# Fitting an antibody to the ferredoxin domain of XylA

An arginine, long and positively charged, sits in a loop between two strands of the target, the 2Fe-2S ferredoxin-type domain of XylA from *Pseudomonas putida*. XylA is the electron transfer component of xylene/toluene monooxygenase, and the binder is an antibody Fv.

Target sequence: PESTVSVRGQGFQFKVPRGQTILESALHQGIAFPHDCKVGSCGTCKYKLISGRVNELTSSAMGLSGDLYQSGYRLGCQCIPKEDLEIELDTVL

Starting design: VH: QITLKESGPTLVKPTQTLTLTCTFSGFSLSTGISEISWIRQPPGKALEWLASINWTDKKYYNPSLKSRLTVTKDTSKNQVVLTMTNMDPVDTATYYCARRLSQSDVYWGQGTLVTVSS VL: DIQMTQSPSSLSTSVGDRVTITCRASQDVDDDLAWYQQKPGKAPKLLIYDATRLQSGVASRFSGSGSGTDFTFTISSLQPEDVATYFCQQNYKGLQTFGQGTKLEIK

A model of the two together, with the target as the first chain:
């Protein structure tokens, strides 16, 4: 089962197939999701999780401060949706 | 440092309504993405999930108990409240609240034993 | 409603032995499966999350495998401090179900 990722305030959504990261799926679909390293060290694929559940490929995000993580920020390259998500991005897609 | 503490009556009579409060510190339900769950465990038996409430006020209930359960939050007091109606001796259990920030970041309270008997 | 069937219900074995515990879900729960250890009088302790991932600070002798409906928890070499009850938990799409538990003892 795939998940729908909705970007708050942009009227934009896209599908993420089972087992894919948010970033991987966005890039495969030609969506200009912010990224650089794709491995979780740089923080460029940062998004704020507004609602929904994700699994994280690492137990801590090297590209995020602890304060940002506690407030709901995650990395698109490290997160696999487990249900439909609502997210917030600083970048307009 | 994260803490969660369950509080409420330790003895309840059959048919009465149980109200339990989870008071927490070290995180906020208004500025983060924490989910609070209530889980119980009868003596010597399996854990049973009751209800959850998340930072968006979305609520999930165990389908077999849903008609008896209400979960609410008060973010200004750092509290989540569980109400369970029509208590019965089979509901005697240790009741826990737990916080989940992610699948790997889970913290349980110490639990509180609630005995239901006349 | 997703049911979790855990086996065995109890197990008695020797220090150094390999321990295997299984859980089966009544329907596909993807990898939303955790394994917990619980000692008397204590809240459960998370050992394995997302079916296969070892929690930080947990000994490497613990492992998990499986996805979908069939899941296995393994202790590669049982230690005395591993005496406890072990539970699986699914949390697929926000609902949670625990297995019945396996009481592990050293004979």
């Amino acid at each position: 089962p795939e998940s729908t990722v909705s970007v708050r305030g942009q009227g934009f959504q896209f599908k993420v197939p089972r087992g894919q990261t948010i970033l991987e799926s966005a890039l495969h679909q030609g969506i200009a999701f912010p990224h650089d390293c794709k491995v979780g060290s740089c923080g460029t694929c940062k998004y704020k999780l507004i609602s929904g559940r994700v699994n994280e490929l690492t137990s801590s995000a090297m590209g995020l401060s602890g304060d940002l993580y506690q407030s709901g920020y995650r990395l698109g390259c490290q997160c696999i949706p487990k249900e439909d998500l609502e997210i917030e991005l600083d970048t307009v897609l | 440092q994260i803490t969660l503490k369950e509080s409420g009556p330790t003895l309840v009579k059959p048919t009465q309504t149980l109200t339990l409060t989870c008071t927490f510190s070290g995180f906020s339900l208004s500025t983060g993405i924490s989910e609070i769950s209530w889980i119980r465990q009868p003596p010597g038996k399996a854990l049973e999930w009751l209800a959850s409430i998340n930072w968006t006020d979305k609520k999930y209930y165990n389908p077999s108990l849903k008609s008896r359960l209400t979960v609410t939050k008060d973010t200004s007091k750092n509290q989540v409240v569980l109400t369970m109606t029509n208590m019965d001796p089979v509901d005697t259990a240790t009741y826990y609240c737990a916080r989940r920030l992610s699948q790997s970041d889970v913290y349980w309270g110490q639990g509180t034993l609630v005995t239901v008997s006349s | 409603d997703i049911q979790m069937t855990q086996s065995p219900s109890s197990l008695s074995t020797s220090v150094g032995d390999r321990v295997t515990i299984t859980c089966r879900a009544s329907q596909d729960v993807d990898d939303d499966l955790a394994w917990y250890q619980q000692k008397p009088g204590k809240a459960p302790k998370l050992l394995i999350y997302d079916a296969t991932r070892l929690q930080s600070g947990v000994a490497s002798r613990f492992s998990g495998s499986g996805s979908g409906t069939d899941f296995t928890f393994t202790i590669s070499s049982l230690q005395p401090e591993d005496v406890a009850t072990y539970f699986c938990q699914q949390n697929y799409k926000g609902l949670q179900t625990f297995g019945q538990g396996t009481k592990l003892e050293i004979k």

That arginine is target R53. Numbering runs sequentially along each chain and follows no antibody convention. Nothing here is measured: structures and binding effects alike are computational predictions.

At the start, heavy-chain loops meet target I50 and the stretch from Y69 to R74, while light-chain loops meet target R18, N55, L57 and K82. Each mutant is built from, and compared with, the current lead, initially the starting design.

## Around target R53 and G72

What light-chain N91E produces is tighter predicted binding. The asparagine, in CDR-L3, has no stable partner, whereas the longer, negative glutamate forms a salt bridge with target R53. That pairing is the likely cause, although heavy-chain Q103 and light-chain D32 also gain contacts around target N55. This mutant becomes the current lead.

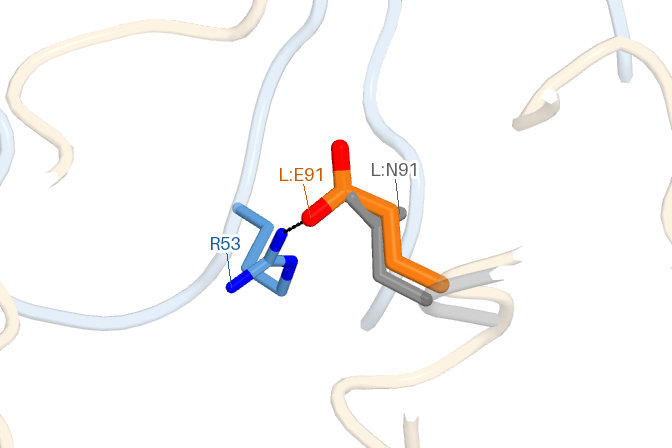
Light-chain N91E beside target R53, with the old side chain gray, the new one orange and the target blue. Each close-up shows one of several predicted models, with close polar atoms joined by dashes; the text follows the consensus of the predictions, so the two can differ.

In this binder, heavy-chain T31H and I33P together with light-chain D31N boost predicted binding. Heavy-chain H31 stays peripheral, while P33 rests against target R74 as well as G72, which the isoleucine already meets. Light-chain N31 trades a salt bridge with target K82 for a hydrogen bond. Elsewhere, heavy-chain K58 and Y60 engage target E83. No single replacement can take the credit, and all three carry forward.

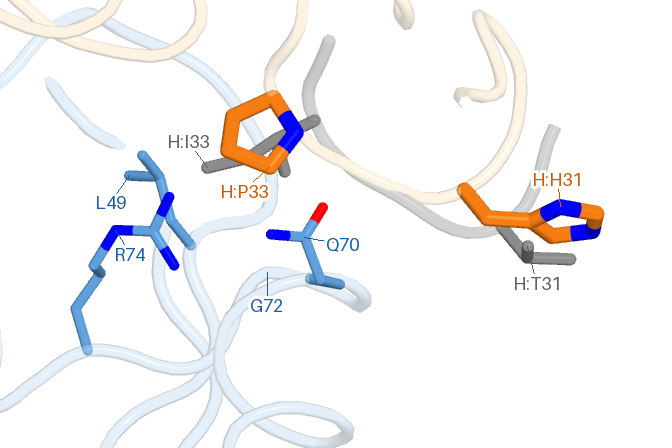
Heavy-chain I33P and T31H with target L49, Q70, G72 and R74.

## CDR-H2 and CDR-H3 at the charged patch

Here is the binder carrying heavy-chain K58N, which is predicted to bind far more weakly than the current lead. The lysine forms a salt bridge with target E83, but the shorter, neutral asparagine finds no lasting partner. Losing that attraction probably matters, and the bridge from heavy-chain E35 to target R53 disappears too. The lysine stays.

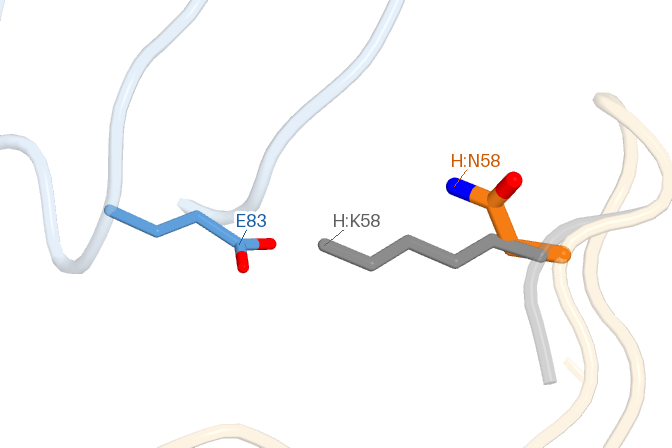
Heavy-chain K58N with target E83.

After heavy-chain R100Q and Q103G, the binder is expected to bind far more loosely. In the current lead, heavy-chain R100 lies against target R53 despite their like charges, while Q103 contacts target N55 and hydrogen-bonds to the E56 backbone. The mutant cannot be placed reliably on the target, so its contacts are unknown. Glycine may make the loop too flexible, but that is conjecture. Neither replacement is kept.

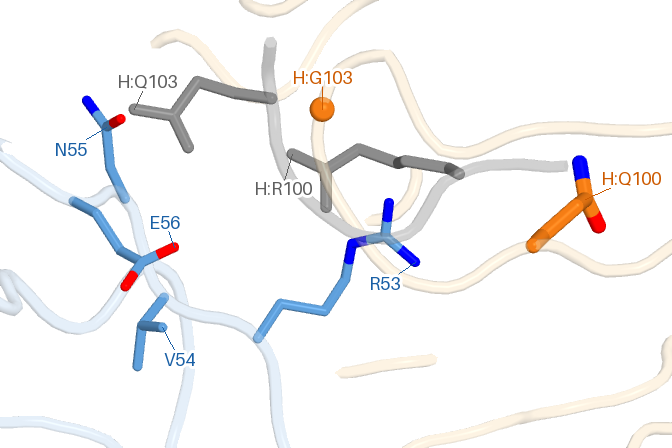
Heavy-chain R100Q and Q103G with target R53, V54, N55 and E56.

Heavy-chain Y60R with light-chain K93R seems to help predicted binding slightly. Heavy-chain R60 replaces the tyrosine's hydrogen bond to target E83 with a salt bridge, but also brings positive charge near target R53, which may offset some of the benefit. Light-chain position 93 only grazes the target with either side chain. The two effects cannot be separated, and this mutant becomes the current lead.

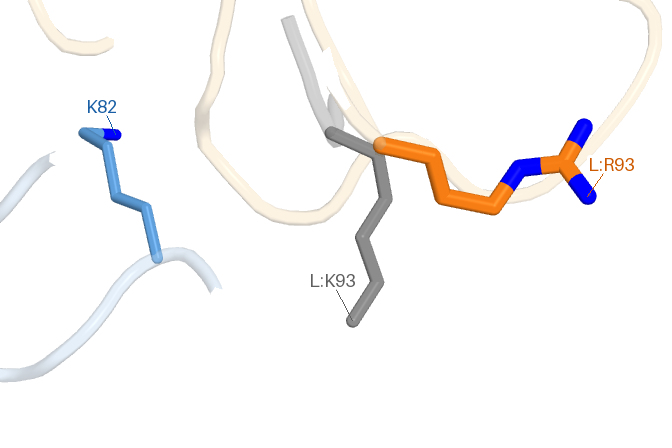
Light-chain K93R with target K82.

Heavy-chain Q103N and S104F plus light-chain E91D, when placed in the current lead, shift computed binding unfavorably. Heavy-chain position 103 leaves target K82 to hydrogen-bond with R53 and the V54 backbone. Heavy-chain F104, unlike the serine, settles against target S59 and Y69. Light-chain D91 still touches target R53 but lacks the salt bridge, plausibly because aspartate is one carbon shorter. That loss may outweigh the gains, and the set is dropped.

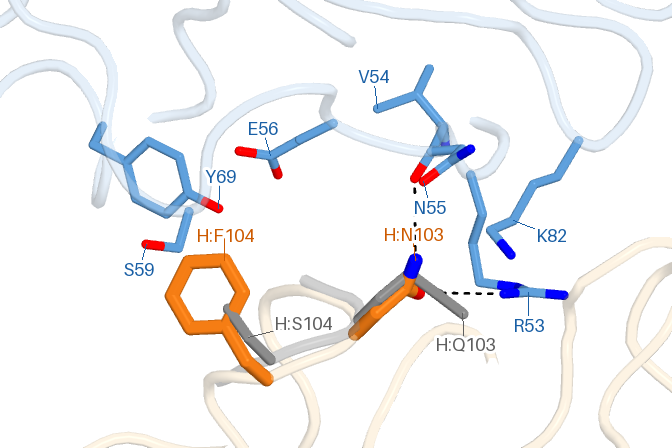
Heavy-chain Q103N and S104F with target residues including R53, V54, S59, Y69 and K82.

What heavy-chain K58V produces is weaker predicted binding. In the current lead the lysine only brushes target S51 and E83, and valine makes no persistent contact, so direct contacts explain little. Since asparagine and valine both remove a positive charge, longer-range attraction to target E83 is a reasonable inference. The lysine again stays.

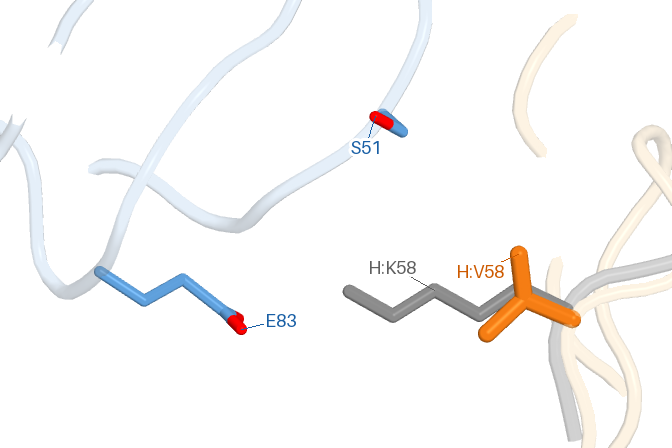
Heavy-chain K58V with target S51 and E83.

In this binder, heavy-chain R60Y with light-chain E91N and Y92D greatly reduces predicted binding. Heavy-chain Y60 gives up the salt bridge to target E83, and light-chain N91 offers target R53 only a hydrogen bond. Light-chain D92 loses the tyrosine's faint contact with target P1. The missing charge pairs are plausible causes, although the replacements are not separated. The current lead stands.

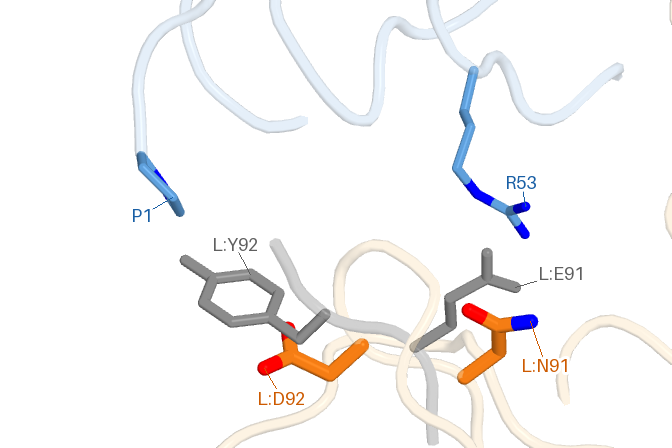
Light-chain E91N and Y92D with target P1 and R53.

## The target helix and the CDR-L3 edge

The binder carrying heavy-chain L101M underperforms the current lead in modelled binding. Both side chains nestle against target Y69 and Q70 on the helix, and the backbone hydrogen bond to target R74 persists. The contacts therefore do not explain the result. Branched leucine may simply fit better than flexible methionine, and it is retained.

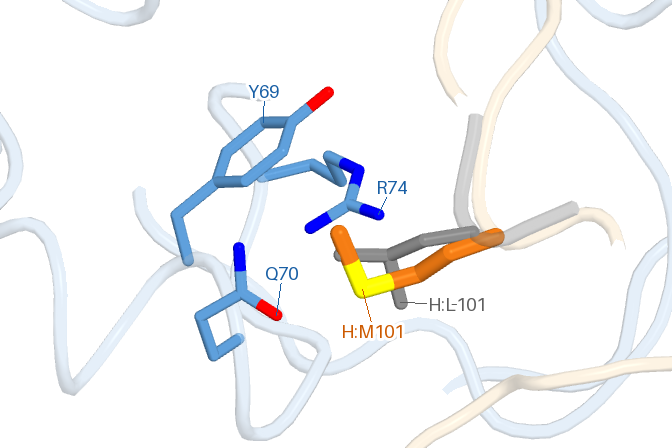
Heavy-chain L101M with target Y69, Q70 and R74.

After heavy-chain P33S and light-chain D28Y and R93W, the binder is predicted to bind more loosely. Heavy-chain S33 exchanges packing against target G72 for a hydrogen bond to R74. Light-chain Y28 has a hydrogen bond to target R18 where aspartate has a salt bridge. Light-chain W93 spreads over target P1, E2, S3, E83 and D84, far beyond the arginine's glancing contact. Broader contact at one position does not guarantee a better design, and none of these replacements is kept.

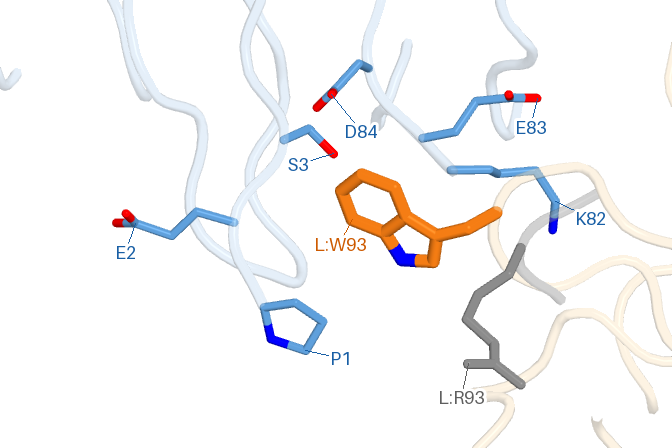
Light-chain R93W with target P1, E2, S3, K82, E83 and D84.

The combination of heavy-chain R60D, R100Y and L101A seems to hurt predicted binding. It removes the like charges near target R53, and heavy-chain Y100 still leans on that residue. However, heavy-chain D60 loses target E83, and heavy-chain A101 loses the helix. The binder also shifts position, and heavy-chain W55 parts from target I50. Any relief from repulsion apparently fails to cover these losses, so the current lead remains.

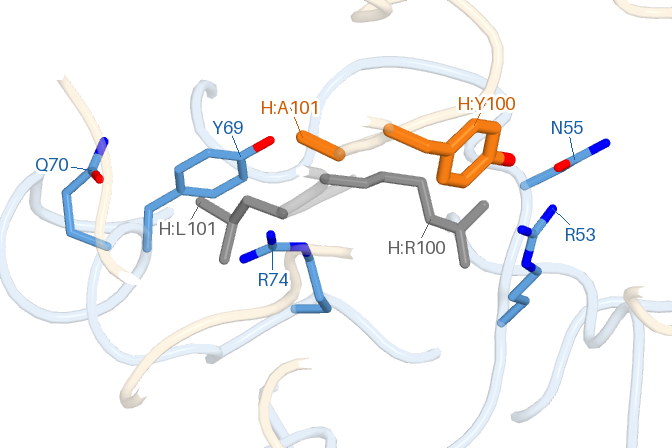
Heavy-chain R100Y and L101A with target R53, N55, Y69, Q70 and R74.

Light-chain Y92E, when placed in the current lead, leaves predicted binding about where it was. The tyrosine skims target P1, and the glutamate only skims target R53. Nearby, light-chain D30 takes over from D32 in pairing with target K82. A charge at the margin seems to add little without a firm partner, and the tyrosine stays.

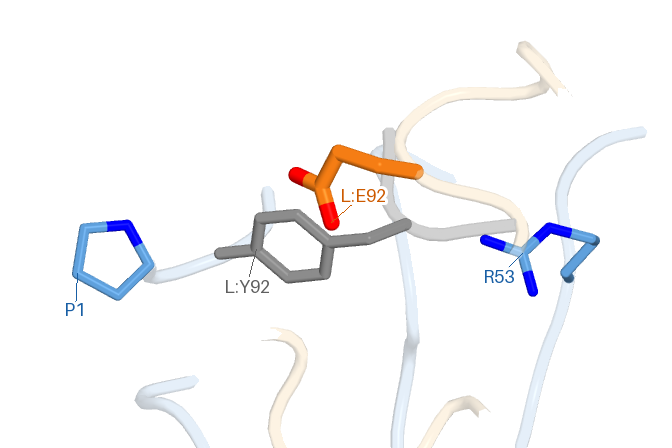
Light-chain Y92E with target P1 and R53.

What heavy-chain S102T and Q103P with light-chain R93K produce is far weaker predicted binding. In the current lead, heavy-chain S102 touches and hydrogen-bonds to target Y69, heavy-chain Q103 lies against target K82, and light-chain R93 is marginal. No trustworthy bound arrangement emerges for the mutant. Proline restricts the backbone and could distort CDR-H3, but the cause is unresolved. All three are set aside.

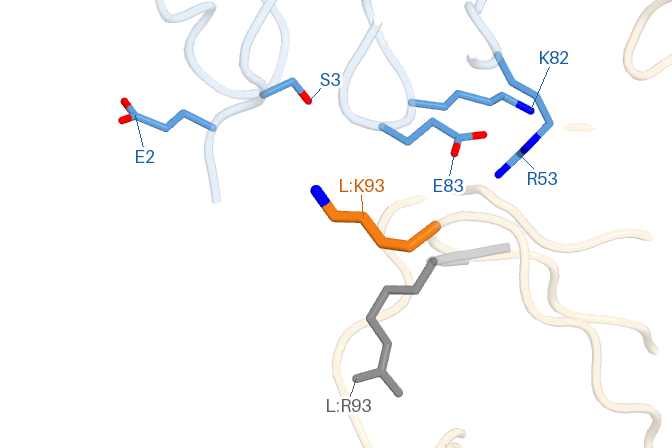
Light-chain R93K with target E2, S3, R53, K82 and E83.

## From target I50 to R53

In this binder, heavy-chain T56V boosts computed binding. Threonine hardly reaches target I50, whereas valine sits against it. The two have similar shapes, but valine carries a methyl in place of the hydroxyl, which probably suits this nonpolar neighbor. Heavy-chain N54 also gains a hydrogen bond to target S51. This mutant becomes the current lead.

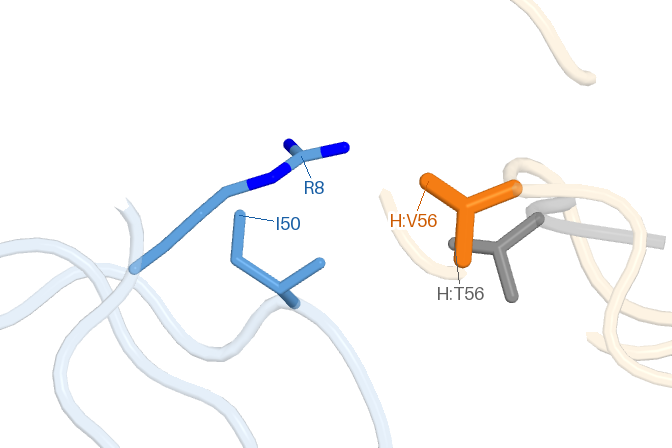
Heavy-chain T56V with target R8 and I50.

Here is the binder carrying light-chain E91S, which probably trails the current lead in predicted binding. Serine preserves the backbone hydrogen bond to target R53 but loses the packing and the salt bridge. Though uncertain, the result fits the asparagine and aspartate mutants: of the residues tried here, only glutamate appears to combine the necessary reach and charge. It stays.

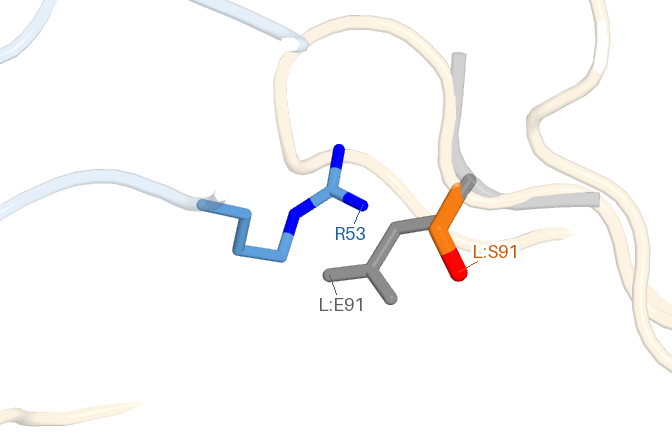
Light-chain E91S with target R53.

## The interface as a whole

The best design of the series carries heavy-chain T31H, I33P, T56V and Y60R with light-chain D31N, N91E and K93R. It is predicted to bind far better than the start, and its interface is modelled with confidence.

Final design: VH: QITLKESGPTLVKPTQTLTLTCTFSGFSLSHGPSEISWIRQPPGKALEWLASINWVDKKRYNPSLKSRLTVTKDTSKNQVVLTMTNMDPVDTATYYCARRLSQSDVYWGQGTLVTVSS VL: DIQMTQSPSSLSTSVGDRVTITCRASQDVDNDLAWYQQKPGKAPKLLIYDATRLQSGVASRFSGSGSGTDFTFTISSLQPEDVATYFCQQEYRGLQTFGQGTKLEIK

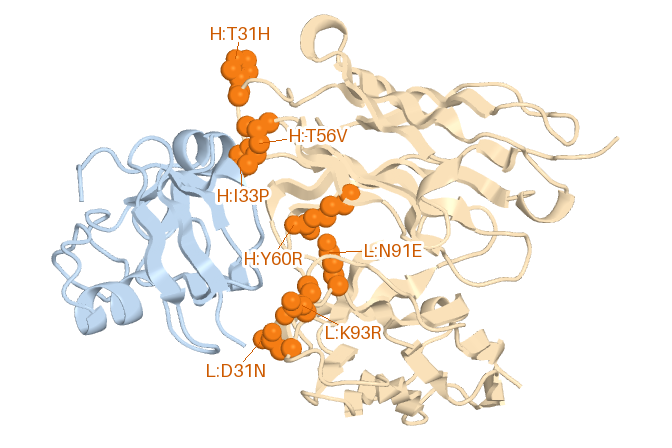
The whole final complex, with the target pale blue, the binder pale orange and side chains that differ from the start as orange spheres.

The predictions favor an acidic light-chain surface facing the target's basic residues. Light-chain E91 pairs with target R53, while light-chain D28 and D30 meet target R18, and light-chain D32 and D50 meet target K82. Near target E83 the preference reverses, toward positive heavy-chain K58 and, less clearly, R60.

They also favor close nonpolar packing: heavy-chain W55 and V56 against target I50, heavy-chain L101 against target Y69 and Q70, and perhaps heavy-chain P33 against target G72.

The changes to avoid, on these predictions, are neutralizing heavy-chain K58, exchanging heavy-chain L101 even for methionine, and probably shortening light-chain E91. Glycine or proline at heavy-chain position 103 also deserves caution, although each appears only alongside other replacements.